Single mutations in a nanobody modelled against an ArsR family regulator

The starting design was a 121-residue nanobody (VHH) that could not be placed with confidence on its target, an ArsR family transcriptional regulator from Desulfovibrionaceae. All structures and effects described here came from computational prediction, and none was measured.

Target sequence: MKNRTLDALQGACRRAVILRFLSEDPDHAMETRLLRSALKAVSYGVPLRQVNEDAAWLELRGLVACENAEDMLIVRITRRGLDVVAGDETVDGVERSYMEM

Starting nanobody sequence: QVQLQESGGGLVQPGGSLRLSCAASGRLFGVLSDSWFRQAPGKEREFVAVAFYLFGVEFYADSVQGRFTVSRDDAKNTVYLQMNSLKPEDTAVYYCAIVDRLPSGRTETYWGQGTQVTVSA

Here is the predicted structure of the unmutated complex.
Amino acid sequence: MKNRTLDALQGACRRAVILRFLSEDPDHAMETRLLRSALKAVSYGVPLRQVNEDAAWLELRGLVACENAEDMLIVRITRRGLDVVAGDETVDGVERSYMEM
Amino acid sequence: QVQLQESGGGLVQPGGSLRLSCAASGRLFGVLSDSWFRQAPGKEREFVAVAFYLFGVEFYADSVQGRFTVSRDDAKNTVYLQMNSLKPEDTAVYYCAIVDRLPSGRTETYWGQGTQVTVSA
């Protein structure tokens, strides 16, 4: 999927990577501080606030469900989110070509 | 279908080492991750370690960081958890999990039956 602005492309790729990490977790869920560490390890290091914003963005579109547990935010991938990772559905703002890699 | 079998648990003194194995029987198509969890009696299952294969990264719970290491032998469809400097608080049933990507593109998670690790004098 072509994207002309660097910020939009970076966001689309980062959200795709978030969905992939969640899909590869055996509980299909990760706390956002762990997600931040995972993102940093693959060169998508961002502040925790950005991870929280991405999780909210994904939840608004039904790709994840977010749960508060005390002072932790837990992000769980939904069936629709799994369909996006599998390539059965596309969503503007989530990079498809990166997931095929 | 795919079944996971843990082994290598047992009784060990504090400071000792154990290596847990998790052997998969059946056909795996494209393993995405392997994980280890543990559960002590009366406690909730807790995360111990995970390796994400395509990204090439590993994560460990703070309580085991620097003491435990995950590894694998693809030829044997077996994953390992090396546990060093064991402490009484590591006492638990240890479970492995593997996430596999099927030809359909969907993922399937398999869990082992668990192996007991007991650390006591």

Residues were numbered sequentially along each chain, without an antibody numbering scheme. Each variant carried one nanobody mutation and was compared with the template, the best design up to that point.

1. The complex between the target and the L54G variant was predicted to be less tight than that of the template. The mutation removed a hydrophobic side chain from CDR2 and probably made the loop more flexible. Neither design had a reliable placement, so the decline could not be traced to any contact.

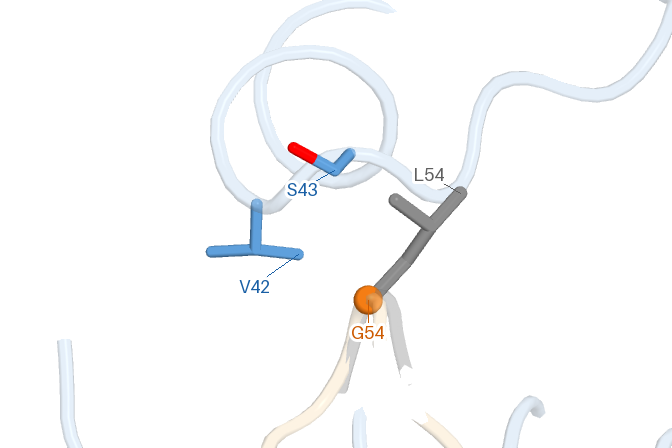
L54G near target V42 and S43, with the earlier nanobody laid onto the new pose; the old side chain is gray, the new residue orange and the target residues blue. The close-ups each come from a single predicted structure, whose polar contacts are dashed; the description keeps to bonds found in a majority of the models.

2. The S33D variant's predicted binding underperformed that of the template. A small neutral side chain in CDR1 was exchanged for a negatively charged one. The position of the nanobody remained uncertain, leaving no dependable contacts to explain the result.

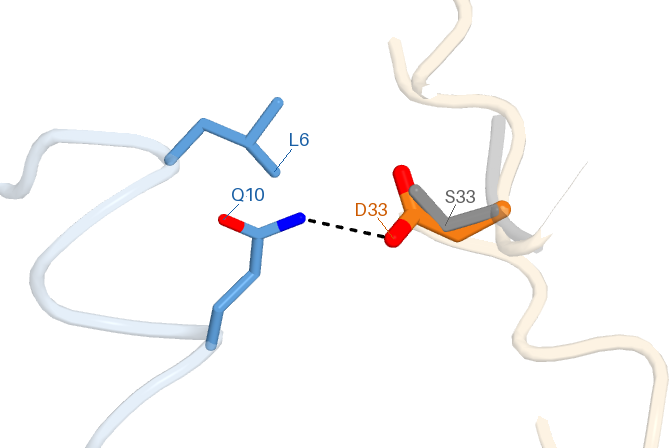
S33D near target L6 and Q10, with the earlier nanobody laid onto the new pose.

3. L54R was predicted to be stronger than the template, and the nanobody now settled into a defined position. The new arginine formed a salt bridge with target E24 and a hydrogen bond to the backbone of target M101, although it also lay near the like charge of target R20. Its long, positive side chain appeared to offer polar interactions that neither leucine nor glycine could, and these presumably outweighed the repulsion. L54R became the template.

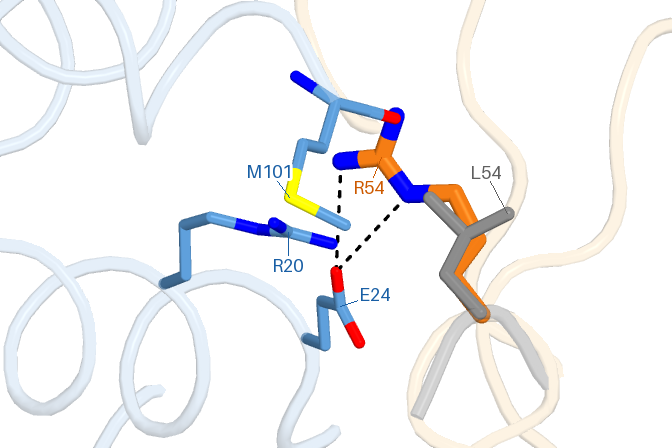
L54R with target R20, E24 and M101.

4. With R54A, the complex was predicted to be less tight than with the template. Alanine removed the possible clash of charges with target R20, but it could not replace the side-chain bonds to target E24 and M101, and the placement became uncertain again. This supported the inference that arginine helped through its own interactions, beyond simply displacing leucine.

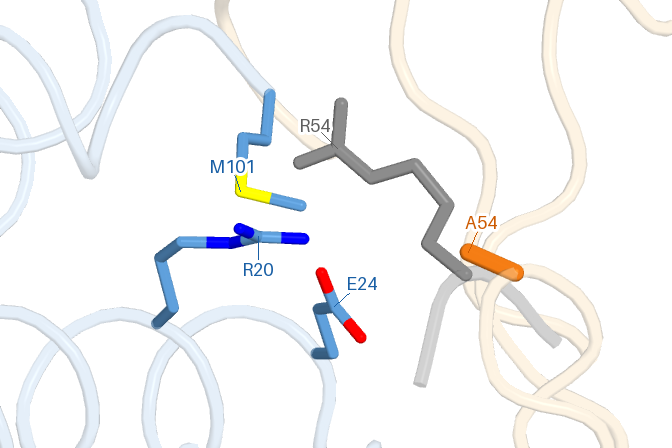
R54A with target R20, E24 and M101, the variant laid onto the earlier design's pose.

5. The S33Y variant's modelled binding fell far below that of the template. Nanobody S33 had been hydrogen-bonded to the backbone of target E24, whereas the tyrosine variant found no dependable position. A residue so close to the target's main chain probably had little room for an aromatic ring. Aspartate had also fared worse here, though in a design whose placement was unknown.

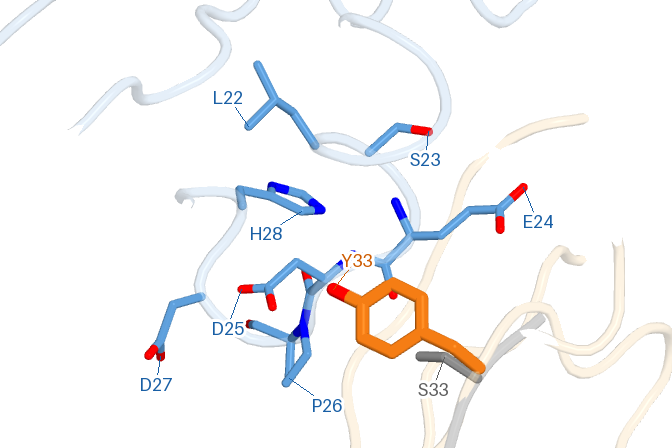
S33Y with target residues L22 through H28, the variant laid onto the earlier design's pose.

6. F59H was predicted to be much weaker than the template. Nanobody F59, in CDR2, had rested against target L34, S37, A38 and A41, a largely nonpolar helical surface. Histidine retained a flat ring, yet the complex lost its defined arrangement. The smaller, more polar ring was probably a poor match for leucine and alanine side chains, which offer it no hydrogen bonds.

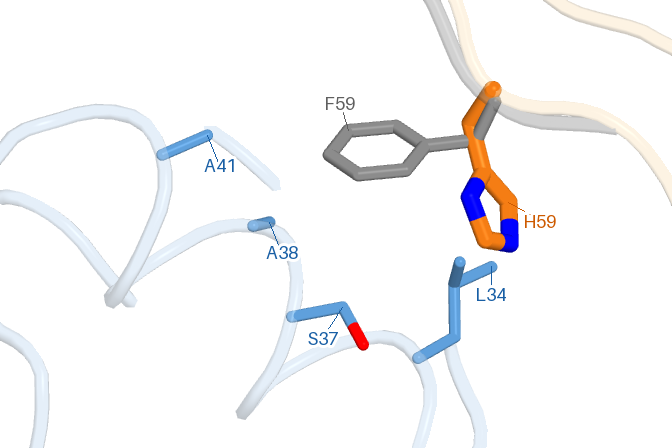
F59H with target L34, S37, A38 and A41, the variant laid onto the earlier design's pose.

7. The F59K variant was predicted to form a much looser complex than the template. It too gave up the phenylalanine contacts along target L34 to A41 and could not be reliably placed. Lysine brought a flexible chain and a charge to a patch with no acidic partner. Together, the histidine and lysine results suggested that this site preferred a large hydrophobic group.

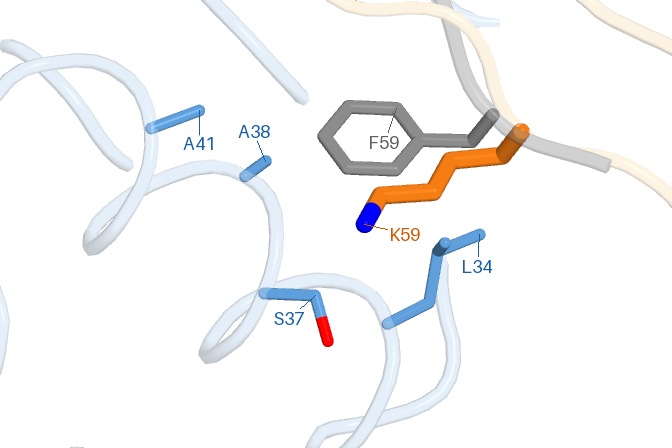
F59K with target L34, S37, A38 and A41.

8. The R106Y variant's predicted binding outperformed that of the template by a wide margin. Nanobody R106, in CDR3, had made no consistent contact with the target. Tyrosine lay against target R79, L82, D83, A86 and D88 and formed hydrogen bonds to both aspartates. This mixed surface seemed to suit a rigid ring that could cover its nonpolar parts while carrying a hydroxyl for its acidic ones. Positive charge alone had not engaged it. The template now carried L54R+R106Y.

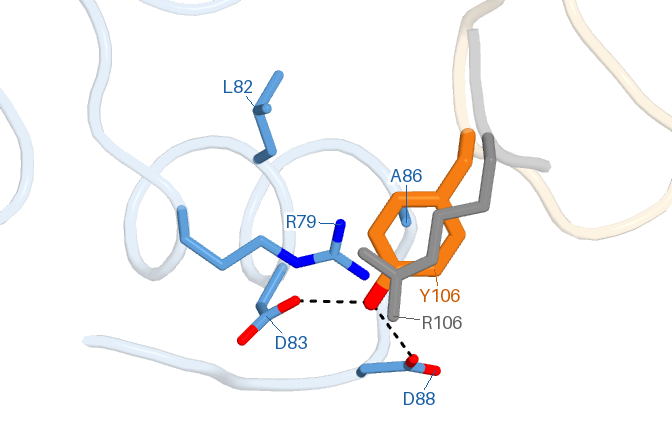
R106Y with target R79, L82, D83, A86 and D88.

9. T107Q was computed to be far weaker than the template. Nanobody T107, in CDR3, had formed a hydrogen bond to target H28, while glutamine only grazed target S23. In CDR2, nanobody F55 also lost its contact with target E24. Glutamine can form hydrogen bonds as well, but its longer side chain probably placed the polar group beyond the spot that threonine reached.

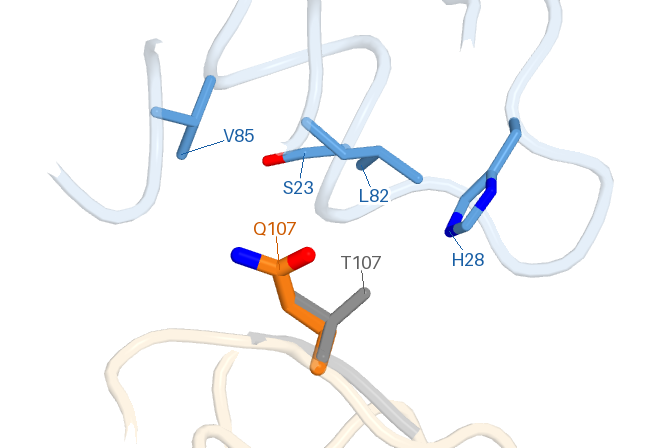
T107Q with target S23, H28, L82 and V85.

10. The complex formed by the F52K variant was predicted to be much less tight than that of the template. Nanobody F52, in CDR2, had contacted target F21 and E24. Lysine kept only the F21 contact and formed no salt bridge with the glutamate. Nearby, nanobody F55 lost target E24, nanobody V57 exchanged target F21 for V42, and nanobody R101 came near the like charge of target R20. The phenylalanine ring therefore appeared to support the surrounding packing as well as make contacts of its own.

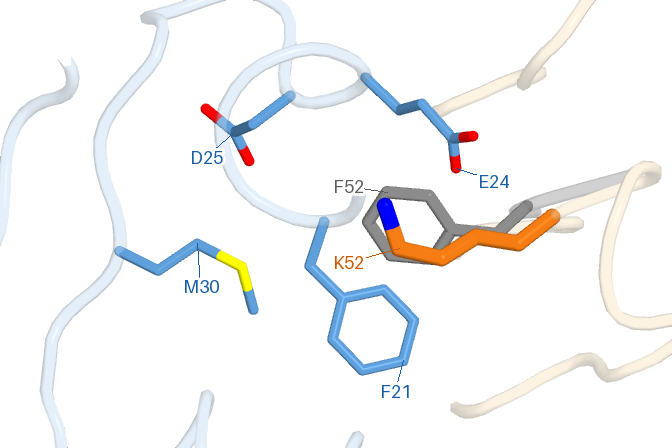
F52K with target F21, E24, D25 and M30.

11. The R54D variant's computed binding was far poorer than that of the template. In this template, the only persistent interaction of nanobody R54 was its proximity to the like-charged target R20, so reversing the charge might have seemed favorable. Aspartate, however, made no lasting target contact, and the nanobody shifted. Nanobody V57 lost target F21 and A41, and nanobody Y106 lost target R79. The contacts of R54 in the template did not explain the loss, but a short acidic side chain may have been unable to reach target R20 while being disfavored near target E24.

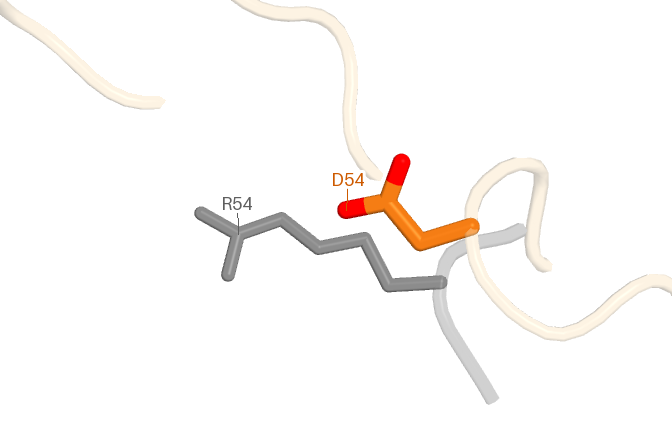
R54D, with the earlier nanobody laid onto the new pose and no target residue close enough to be drawn.

12. V57W was predicted to be much weaker than the template. Nanobody V57, in CDR2, had fitted against target F21 and A41, and with tryptophan the complex no longer had a trustworthy arrangement. Both side chains are largely hydrophobic, so size was the likelier cause. The bulky indole probably did not fit the space that valine occupied.

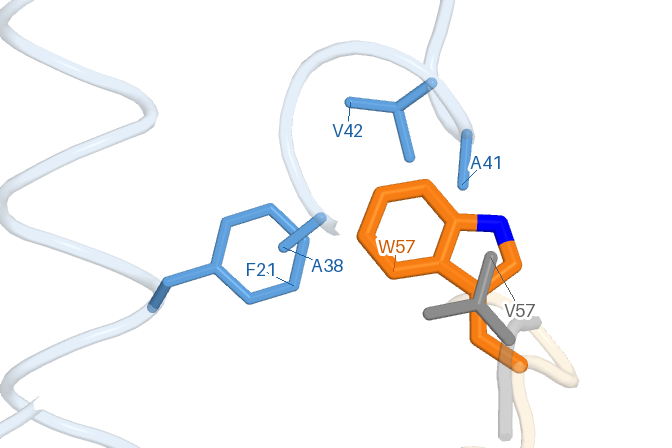
V57W with target F21, A38, A41 and V42, the variant laid onto the earlier design's pose.

13. The T107E variant was predicted to hold the target far less tightly than the template did. Threonine's hydrogen bond to target H28 gave way to an uncertain placement of the whole nanobody. Glutamate may have been repelled by nearby target E24, but neutral glutamine had also fared much worse. The more general explanation was that both were too long for a site suited to a short, branched hydroxyl side chain.

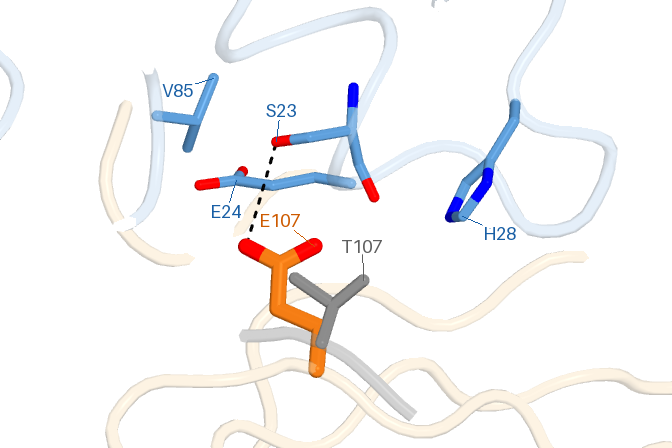
T107E with target S23, E24, H28 and V85.

14. The T109S variant's modelled binding surpassed that of the template. Nanobody T109, in CDR3, had touched target P26, and serine kept this contact while adding a hydrogen bond to the proline's backbone. Elsewhere, nanobody F59 gained contact with target A41, nanobody V99 met target D25, and nanobody T107 formed a hydrogen bond to the backbone of target S23. Removing a methyl group may have freed the hydroxyl to reorient and let the surfaces sit closer. The template now carried L54R+R106Y+T109S.

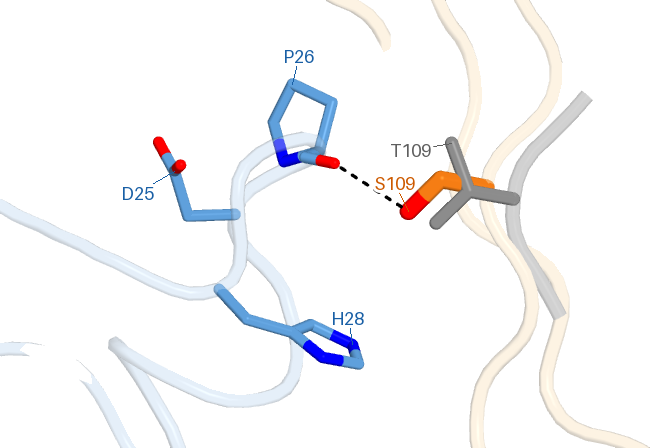
T109S with target D25, P26 and H28.

15. S109Y was predicted to be far weaker than the template. Tyrosine contacted target H28 as well as P26, but the hydrogen bond to the P26 backbone disappeared, and nanobody framework residue W111 lost its contact with target D27. The extra contact evidently did not compensate. Across serine, threonine and tyrosine, the smallest side chain did best, which suggested limited room beside this target loop.

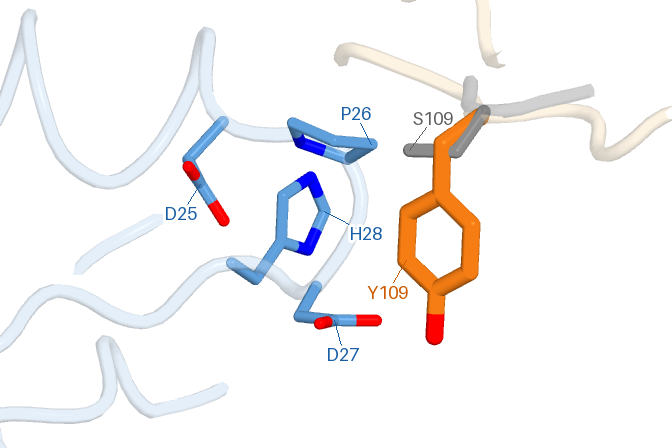
S109Y with target D25, P26, D27 and H28.

16. The complex between the target and the A97W variant was predicted to be much less tight than that of the template. Both alanine and tryptophan, at the base of CDR3, touched target P26, so the larger residue gained no new partner. The contacts that had arrived with T109S at nanobody F59, V99 and T107 were all lost. The added bulk probably held the target loop away and undid the closer fit.

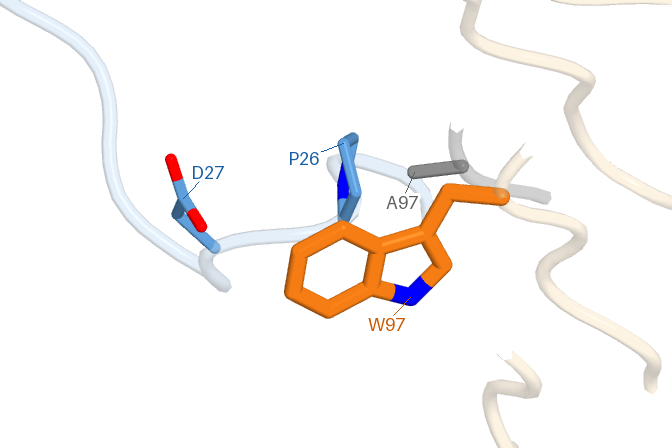
A97W with target P26 and D27.

The best design overall was L54R+R106Y+T109S. It had a confidently modelled interface and was predicted to bind far better than the starting design.

Final nanobody sequence: QVQLQESGGGLVQPGGSLRLSCAASGRLFGVLSDSWFRQAPGKEREFVAVAFYRFGVEFYADSVQGRFTVSRDDAKNTVYLQMNSLKPEDTAVYYCAIVDRLPSGYTESYWGQGTQVTVSA

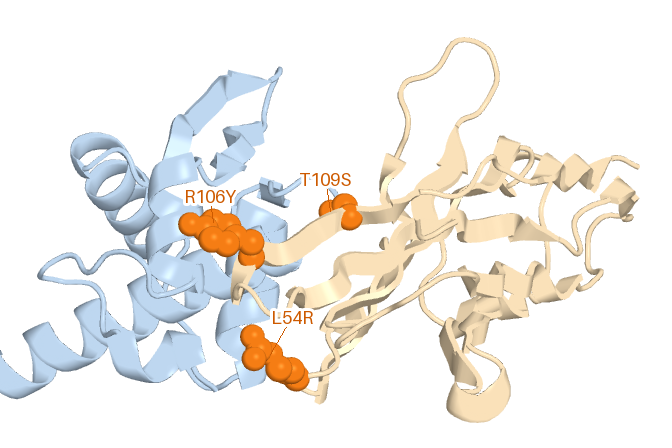
The whole final complex, with the target in pale blue, the nanobody in pale orange and the side chains that differ from the start as orange spheres.

Taken together, the predictions favored a binder that engaged three regions of this target. The first was the helical face bearing target F21, L34, A38 and A41, which suited hydrophobic CDR2 side chains: phenylalanine at nanobody positions 52 and 59 and a compact valine at 57, with nanobody F55 also covering the surface around target F21. At its edge, arginine was the best residue tried at nanobody position 54, and it formed a salt bridge with target E24 in the final model despite the nearness of target R20.

The second was the stretch from target S23 to H28, with P26 at its center. It favored short hydroxyl side chains at nanobody positions 33, 107 and 109, each hydrogen-bonded to the target backbone, and a small residue at 97. Nanobody framework residues F37 and W111 also lay against target P26, and framework R45 formed a salt bridge with target D27, although none of these was varied. The third was the patch from target R79 to D88, where tyrosine at nanobody position 106 combined ring packing with hydrogen bonds to aspartates.

The predictions disfavored lysine at nanobody positions 52 and 59, histidine at 59, a short or acidic residue at 54, longer polar side chains at 107, and large aromatic groups at 33, 57, 97 and 109. Adding a ring helped only where it replaced a side chain that had not engaged the target, and it was costly wherever it replaced a small residue already in contact.